Dihydroneopterin aldolase is an enzyme of folate biosynthesis, and it is the target here for an 83-residue helical minibinder.

Target sequence: MPTSREVAIFEAGIKLGALYHQFVGTPVSLESAELLERAIERSVLSQPFVKSVHVSINKDLIKKSENRFGYCELEGKMLQVELFVEVEGETVRALLEVDETGYPLMRLEE

Starting binder sequence: MDKLFKLMEEAAKSSPEEFEEAFKKVEDYAKELLKETGDKDEVRYMIHKAMVELLEKYEDNNTLIVKAILVASKASKAIKAAN

Here is the predicted structure of the unmutated complex.
Amino acid sequence: MPTSREVAIFEAGIKLGALYHQFVGTPVSLESAELLERAIERSVLSQPFVKSVHVSINKDLIKKSENRFGYCELEGKMLQVELFVEVEGETVRALLEVDETGYPLMRLEE
Amino acid sequence: MDKLFKLMEEAAKSSPEEFEEAFKKVEDYAKELLKETGDKDEVRYMIHKAMVELLEKYEDNNTLIVKAILVASKASKAIKAAN
């Protein structure tokens, strides 16, 4: 039988992975970035076990990637996510953020 | 914009059983727009604008917001992949 902490870790990983695959590739612009951040947060926050979530989209990277119409595809390297999952009192903190090489890395942090 | 928005709205509101048919209408119309414009980036921009309108119209409806983003992402990918 998995412990509450093991379940929380599993849920945090699933939720970050789902978030990444659901939203990466979505068109985004400087104008829409904040709206999209809030929409993603609301979507994730409504799921079971989610205690809190913060989403930030790197606007400098949008600016560098935008086409002549002023939008680009949301890329993983643009996303920063902090997710807190709680299962039966056990809280797990999970992050999506770029590492030193620019790779969008998902990891646990306590 | 009006027709693209309405088709995307219908797809976002559709049941899981109806989604494939509703989304096909979005995809087909977006491909018609591609034939008219000859510009994938412009059509994908139209899809983006329609998504933003849906997010603003339904900001208190989390389920519909998620489906609107899904519809926009799928449609944009379909246009990106079109020949």

The site on the target spans His21 to Ser29, a helical face from Ser32 to Ser43, and a loop and strand from Asn67 to Glu73. All structures and binding effects are computed by a model, not measured. Each candidate is built on and compared with the baseline, the best design so far.

Q: In H48Y+E56I+V66Y, binder His48 normally hydrogen-bonds to target Ser29, Ser32 and the Pro27 backbone, and rests on Pro27 and Val28. Binder Glu56 grazes target Leu35, and Val66 meets target Ser43. Are these edits a help, a hindrance or neither?

A: A predicted hindrance. Tyr48 keeps both serine bonds and reaches target Tyr71, but loses Val28 and the backbone bond. Ile56 still only grazes, and Tyr66 bonds to target Gln22. The larger ring may fit position 48 poorly.

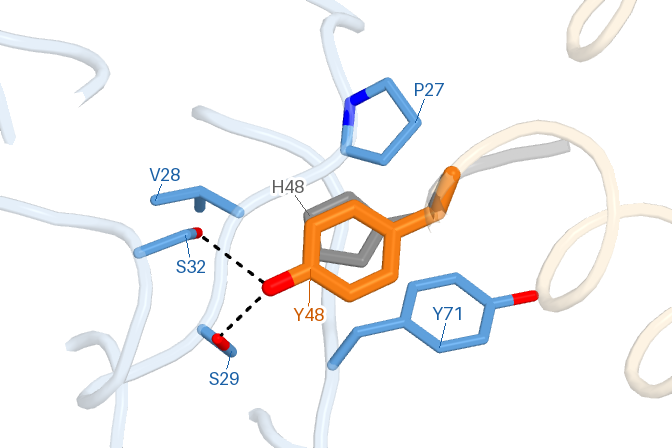
H48Y beside target Pro27, Val28, Ser29, Ser32 and Tyr71, with the old side chain gray, the new one orange and target residues blue. Only one of the repeated predictions is pictured each time, with dashes for its possible hydrogen bonds; some don't hold up in repeat predictions, and the text doesn't count them.

Q: Binder Glu42 lies against target Phe69, Arg44 against target Tyr71, and both Arg44 and Lys80 form salt bridges with target Glu73. What happens to binding with E42A+R44Q+K80R?

A: It likely goes down. Ala42 and Arg80 keep the old contacts, but neutral Gln44 trades its salt bridge for a hydrogen bond to target Tyr71, probably a poor exchange.

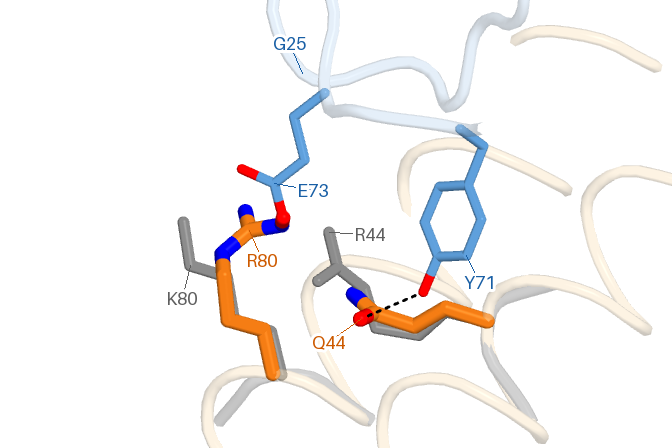
R44Q and K80R near target Tyr71 and Glu73.

Q: Binder Asp39 and Arg44 pair with target Arg68 and Glu73, Val52 skims target Ser32 and Leu35, and Val66 touches target Ser43. Is binding preserved in D39E+R44H+V52R+V66I?

A: No, it is predicted to fall sharply. The model cannot place the binder reliably, so no contacts explain the loss.

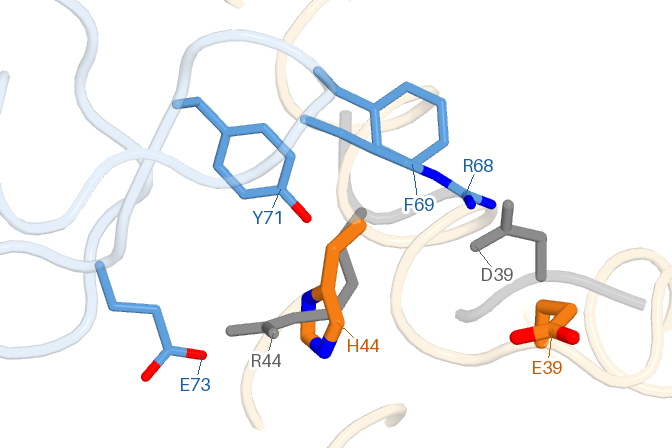
R44H and D39E with target Arg68, Phe69, Tyr71 and Glu73.

Q: Binder Lys6 has no lasting target contact, and Ser73 only brushes target Gln22, Gly25 and Thr26. What's the binding verdict on K6R+S73K?

A: Favorable: much stronger predicted binding, and this becomes the baseline. Lys73 hydrogen-bonds to the backbone of target His21, Gln22 and Val24 and lies over Gly25, while binder Ile69 gains target Thr26. With Arg6 still off the interface, the likely source is the long lysine delivering its charged amine to backbone carbonyls.

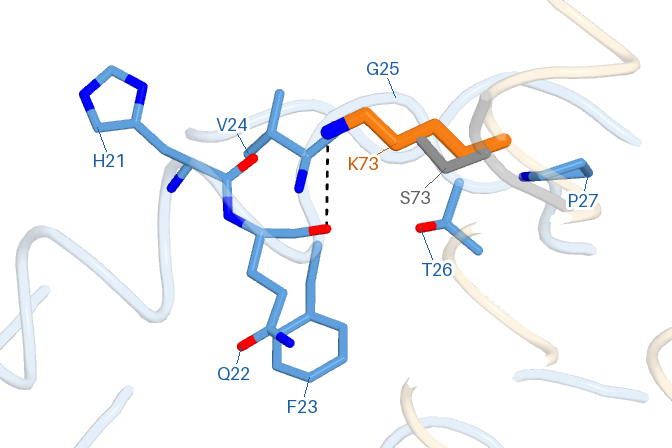
S73K beside target His21 through Pro27.

Q: Binder Arg44 holds target Tyr71 and Glu73, Tyr45 meets target Phe69 and Tyr71, Asn62 touches target Arg42, and Lys73 binds the target backbone. Is binding better after R44P+Y45K+N62Y+K73E, or not?

A: Not. It is predicted to be far worse, with no dependable binding arrangement. A proline within the helix and a reversed charge at binder position 73 are both plausible causes.

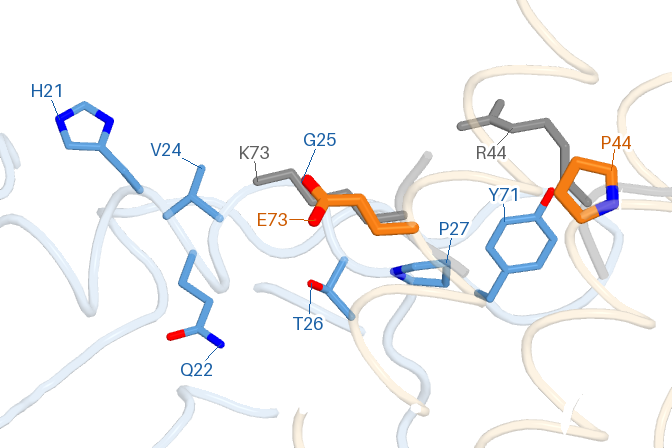
K73E and R44P with target His21, Gln22, Val24 and Tyr71.

Q: Binder Asp41 touches target Phe69 and bonds through its backbone to Tyr71, while Ile65 rests on target Ala39. Does D41L+I65M help, hinder or do neither?

A: Neither, really, in the prediction, so the baseline stays. Leu41 adds target Asn67 and Arg68, and Met65 keeps Ala39. The backbone bond survives, which may explain the tolerance.

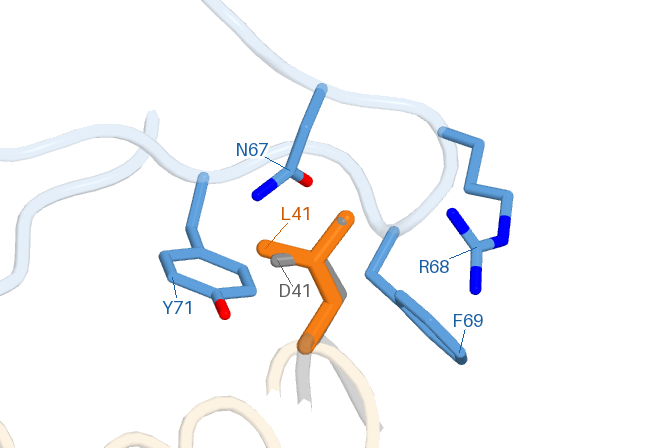
D41L beside target Asn67, Arg68, Phe69 and Tyr71.

Q: Binder Val52 skims target Ser32 and Leu35, Glu56 grazes that leucine, and Glu59 has a backbone bond to target Arg42. What happens to binding with V52E+E56F+E59D?

A: It likely drops. Glu52 settles against target Ser32, Phe56 finds no stable partner, and Asp59 keeps the bond. These small shifts offer no clear explanation.

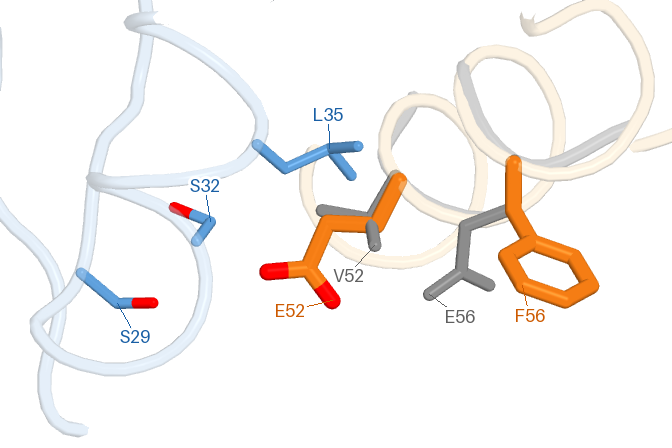
V52E and E56F near target Ser29, Ser32 and Leu35.

Q: Binder Asp41 contacts target Phe69 and Tyr71, and Leu55 sits against target Leu35. Is binding preserved in D41S+L55T?

A: No, the model predicts a large reduction. Ser41 keeps its contacts, but Thr55 hardly reaches target Leu35, and binder Ile65 loses target Ala39. A short, polar residue at 55 probably weakens this hydrophobic patch.

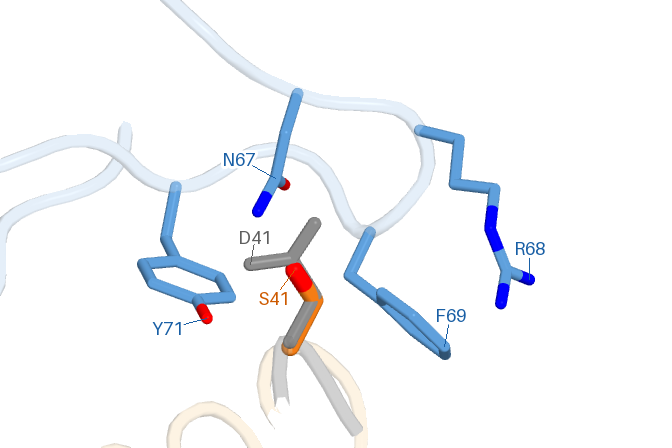
D41S beside target Asn67, Arg68, Phe69 and Tyr71.

Q: Binder Asp41 and Arg44 both contact target Tyr71, with Asp41 also on Phe69 and Arg44 paired with Glu73. What's the verdict on D41T+R44F?

A: Unfavorable: much weaker predicted binding. Thr41 keeps its contacts and adds target Asn67. Phe44 still meets Tyr71 but cannot form a salt bridge, the likelier cost.

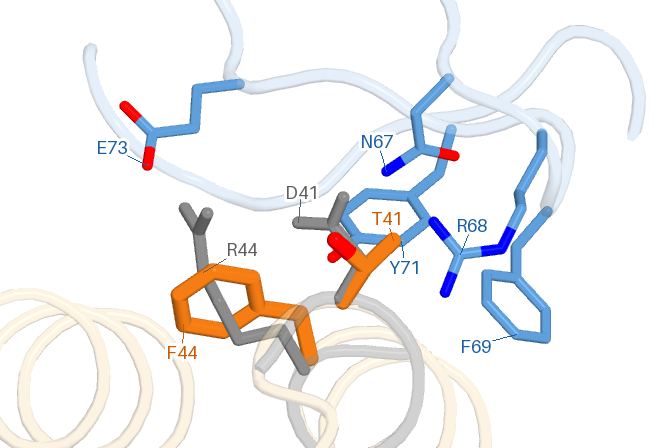
D41T and R44F with target Asn67, Phe69, Tyr71 and Glu73.

Q: Binder Asp41 and Glu42 touch target Phe69, Glu59 bonds to target Arg42, and Lys73 to the target backbone. Is binding better after D41E+E42F+E59D+K73L?

A: No, it is predicted to be worse. Glu41 gains a salt bridge with target Arg68, and Phe42 and Asp59 keep their contacts. Leu73 still covers target Gly25 but cannot make the lysine's hydrogen bonds, a loss that probably outweighs the gain.

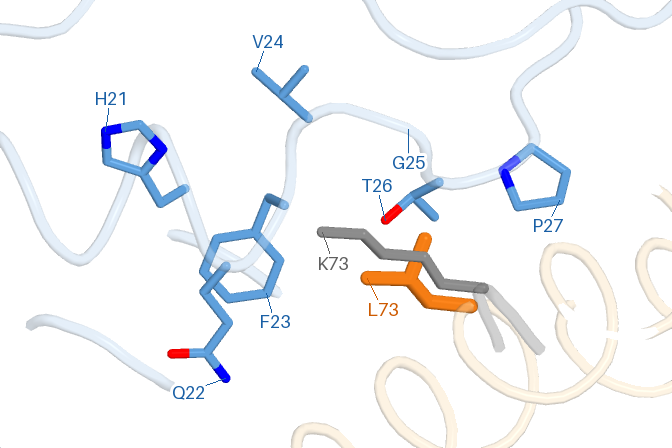
K73L beside target His21 through Pro27.

Q: Binder Asp39 and Arg44 form salt bridges with target Arg68 and Glu73, respectively. Is D39W+R44M a help, a hindrance or neither?

A: A major hindrance, as modelled. Trp39 lies against target Arg68 and Met44 against Tyr71, but both salt bridges vanish. Nonpolar contact seems a poor substitute for these charge pairs.

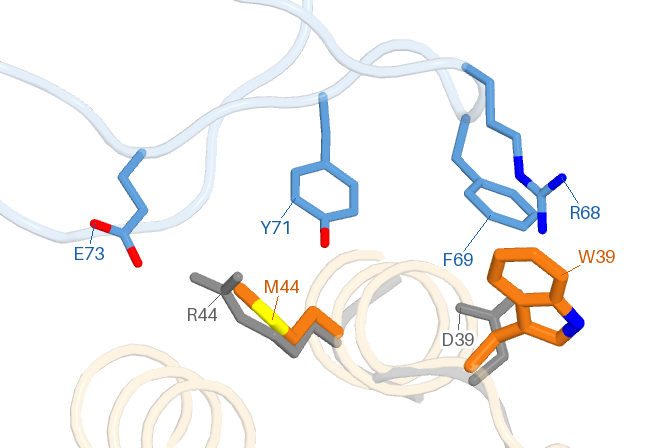
R44M and D39W with target Arg68, Phe69, Tyr71 and Glu73.

Q: Binder Asp39 pairs with target Arg68, Tyr45 meets target Phe69 and Tyr71, and Lys73 bonds to the target backbone. What happens to binding with D39Y+Y45F+K73E?

A: It likely falls a long way. Phe45 keeps both aromatic neighbors, but Tyr39 loses its partner and Glu73 only skims target Gln22 and Val24. Binder Met51 and Ile69 also leave target Thr26. A carboxylate is presumably unwelcome among backbone carbonyls.

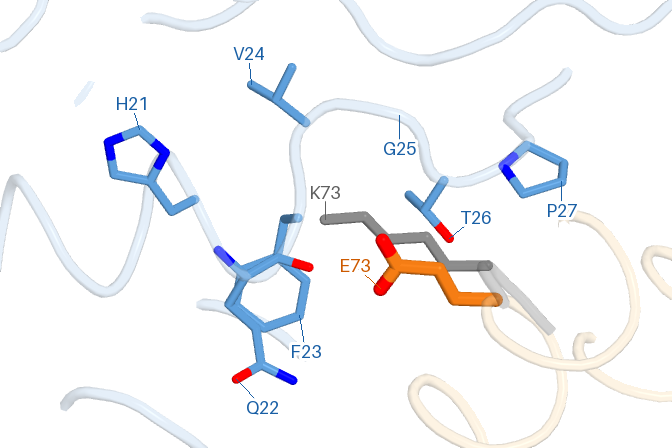
K73E beside target His21 through Pro27.

Q: Binder Val52 skims target Ser32 and Leu35, Glu59 bonds to target Arg42, Val66 touches target Ser43, and Lys80 pairs with target Glu73. Is binding preserved in V52L+E59N+V66I+K80S?

A: No, it is expected to be greatly reduced. Leu52 meets target Glu31 and Ser32, Asn59 keeps its bond, and Ile66 adds target Phe23. Ser80 loses the salt bridge, the most apparent cost.

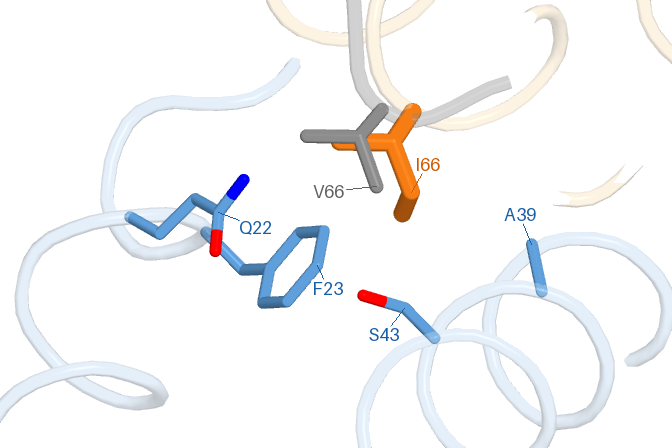
V66I near target Gln22, Phe23, Ala39 and Ser43.

Q: Binder Lys35 has no regular target partner, Asn62 touches target Arg42, and Ile65 touches target Ala39. What's the verdict on K35R+N62P+I65Q?

A: Favorable: stronger predicted binding, and all three edits join the baseline. The edited positions keep the same contacts, while binder Val66 gains target Phe23 and Lys73 gains target Thr26. Proline may steady the start of the binder's fourth helix, but the contacts single out no edit.

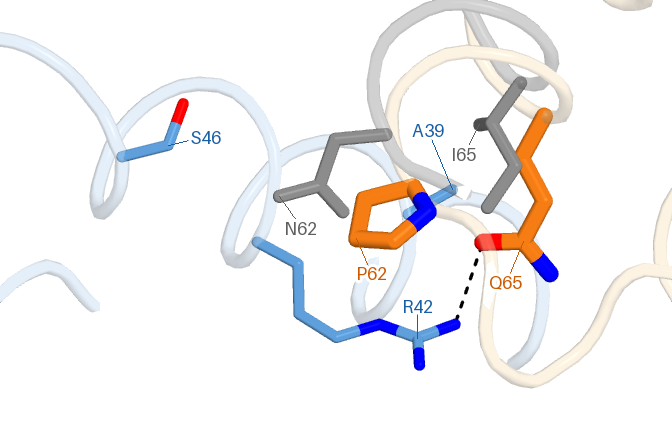
I65Q and N62P near target Ala39, Arg42 and Ser46.

Q: Binder Lys24 and Lys31 make no steady target contact, His48 touches target Pro27 and Val28 and bonds to Ser32, and Val66 meets target Phe23. Is binding better after K24A+K31Y+H48L+V66A?

A: Better, yes, as predicted, making this the baseline. Leu48 gives up the hydrogen bond but nestles among target Pro27, Val28 and Tyr71, which plausibly suit a compact hydrophobic residue. Ala66 only brushes target Gln22 and Ser43, and Ala24 and Tyr31 stay off the interface. No edit's share is isolated.

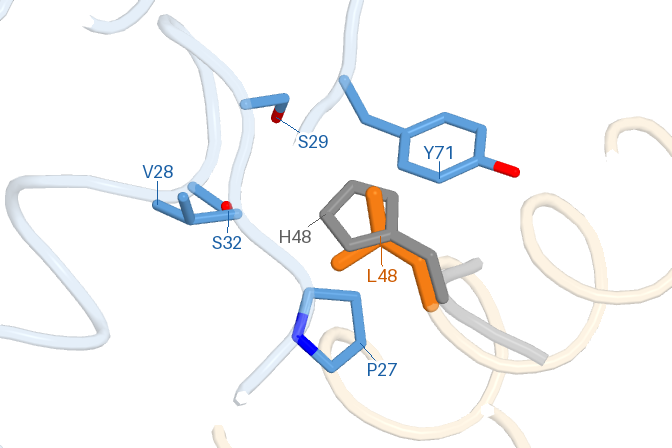
H48L beside target Pro27, Val28, Ser29, Ser32 and Tyr71.

Q: Binder Leu55 rests on target Leu35 and Ala39, Ala72 grazes target Pro27, and Lys80 pairs with target Glu73. Does L55I+A72N+K80E help, hinder or do neither?

A: It is predicted to hinder. Asn72 sits against target Pro27, but Ile55 pulls back, Glu80 loses its partner, and contacts with target Thr26 and Val28 thin out. Looser packing and like-charge repulsion may both contribute.

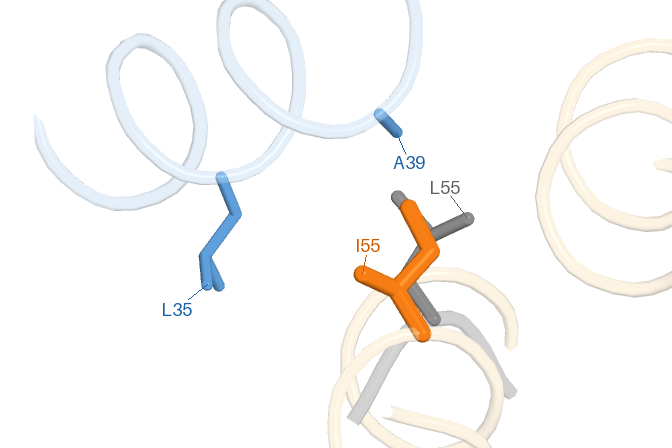
L55I near target Leu35 and Ala39.

Q: Binder Asp41 contacts target Phe69 and Tyr71, and Ala66 brushes target Gln22 and Ser43. What happens to binding with D41L+A66Y?

A: It likely stays put, and so does the baseline. Leu41 again adds target Asn67 and Arg68, and Tyr66 lies against target Gln22 and Phe23. The extra contact brings no evident net benefit.

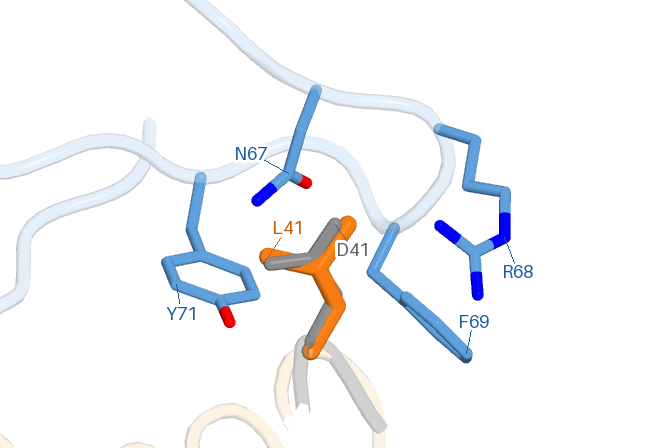
D41L beside target Asn67, Arg68, Phe69 and Tyr71.

Q: Binder Asp41 contacts target Phe69 and Tyr71, and Leu48 sits among target Pro27, Val28 and Tyr71. Binder Leu55 covers target Leu35 and Ala39, and Ala72 grazes target Pro27. Is binding preserved in D41E+L48R+L55F+A72S?

A: No, a steep decline is predicted. Glu41 bonds to target Asn67 but loses the Tyr71 backbone bond, and Arg48 bonds to target Ser29 but leaves Val28. Phe55 adds target Leu36, and Ser72 changes little. Binder Arg44, Lys73 and Ser76 each lose a contact, suggesting that the bulkier side chains unseat the binder.

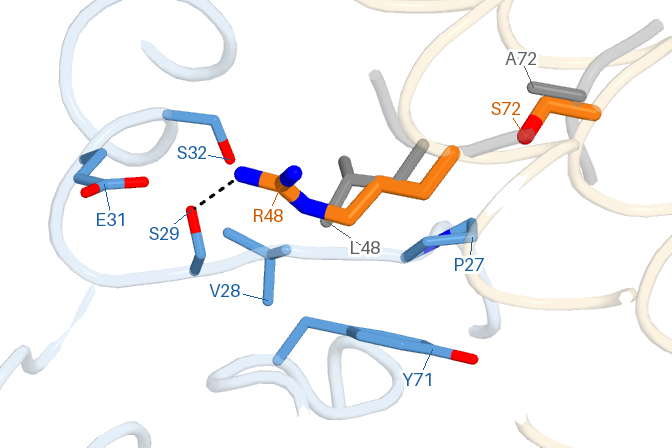
L48R and A72S near target Pro27, Val28, Ser29, Ser32 and Tyr71.

The best design carries K6R+K24A+K31Y+K35R+H48L+N62P+I65Q+V66A+S73K. It is predicted to bind far better than the start, with a confidently modelled interface.

Final binder sequence: MDKLFRLMEEAAKSSPEEFEEAFAKVEDYAYELLRETGDKDEVRYMILKAMVELLEKYEDNPTLQAKAILVAKKASKAIKAAN

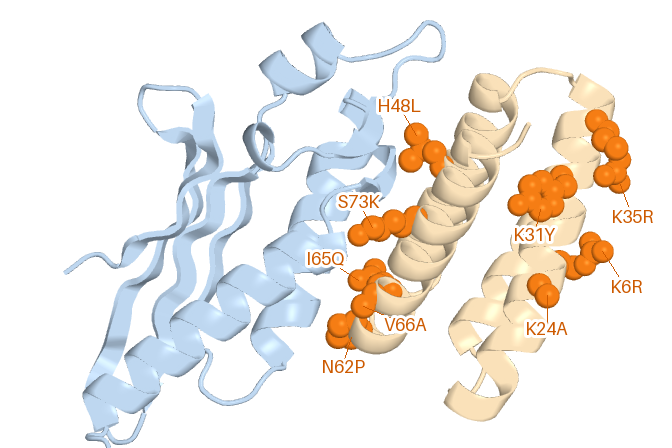
The whole final complex, with the target pale blue, the binder pale orange and side chains that differ from the start as orange spheres.

For this target, the predictions favor a lysine at binder position 73, bonding to the backbone of target His21, Gln22 and Val24. They also favor complementary charges: binder Arg44 and Lys80 against target Glu73, and binder Asp39 against target Arg68.

Between these polar anchors, the favored side chains are mostly medium-sized and hydrophobic. Binder Leu48 fits among target Pro27, Val28 and Tyr71, Leu55 covers target Leu35 and Ala39, Met51 meets target Thr26, and Ile69 meets target Phe23, Thr26 and Leu36. Binder Tyr45 supplies an aromatic partner for target Phe69 and Tyr71. Binder Pro62 and Gln65 sit by target Arg42, with the glutamine hydrogen-bonding to it in the final model. Binder positions 41 and 66 tolerate some variety, though added bulk there shows no predicted gain.

The predictions argue against removing or reversing the anchoring charges, putting tyrosine or arginine at binder position 48, or replacing Leu55 with threonine, isoleucine or phenylalanine. Because every candidate combines edits, each of these preferences remains an inference.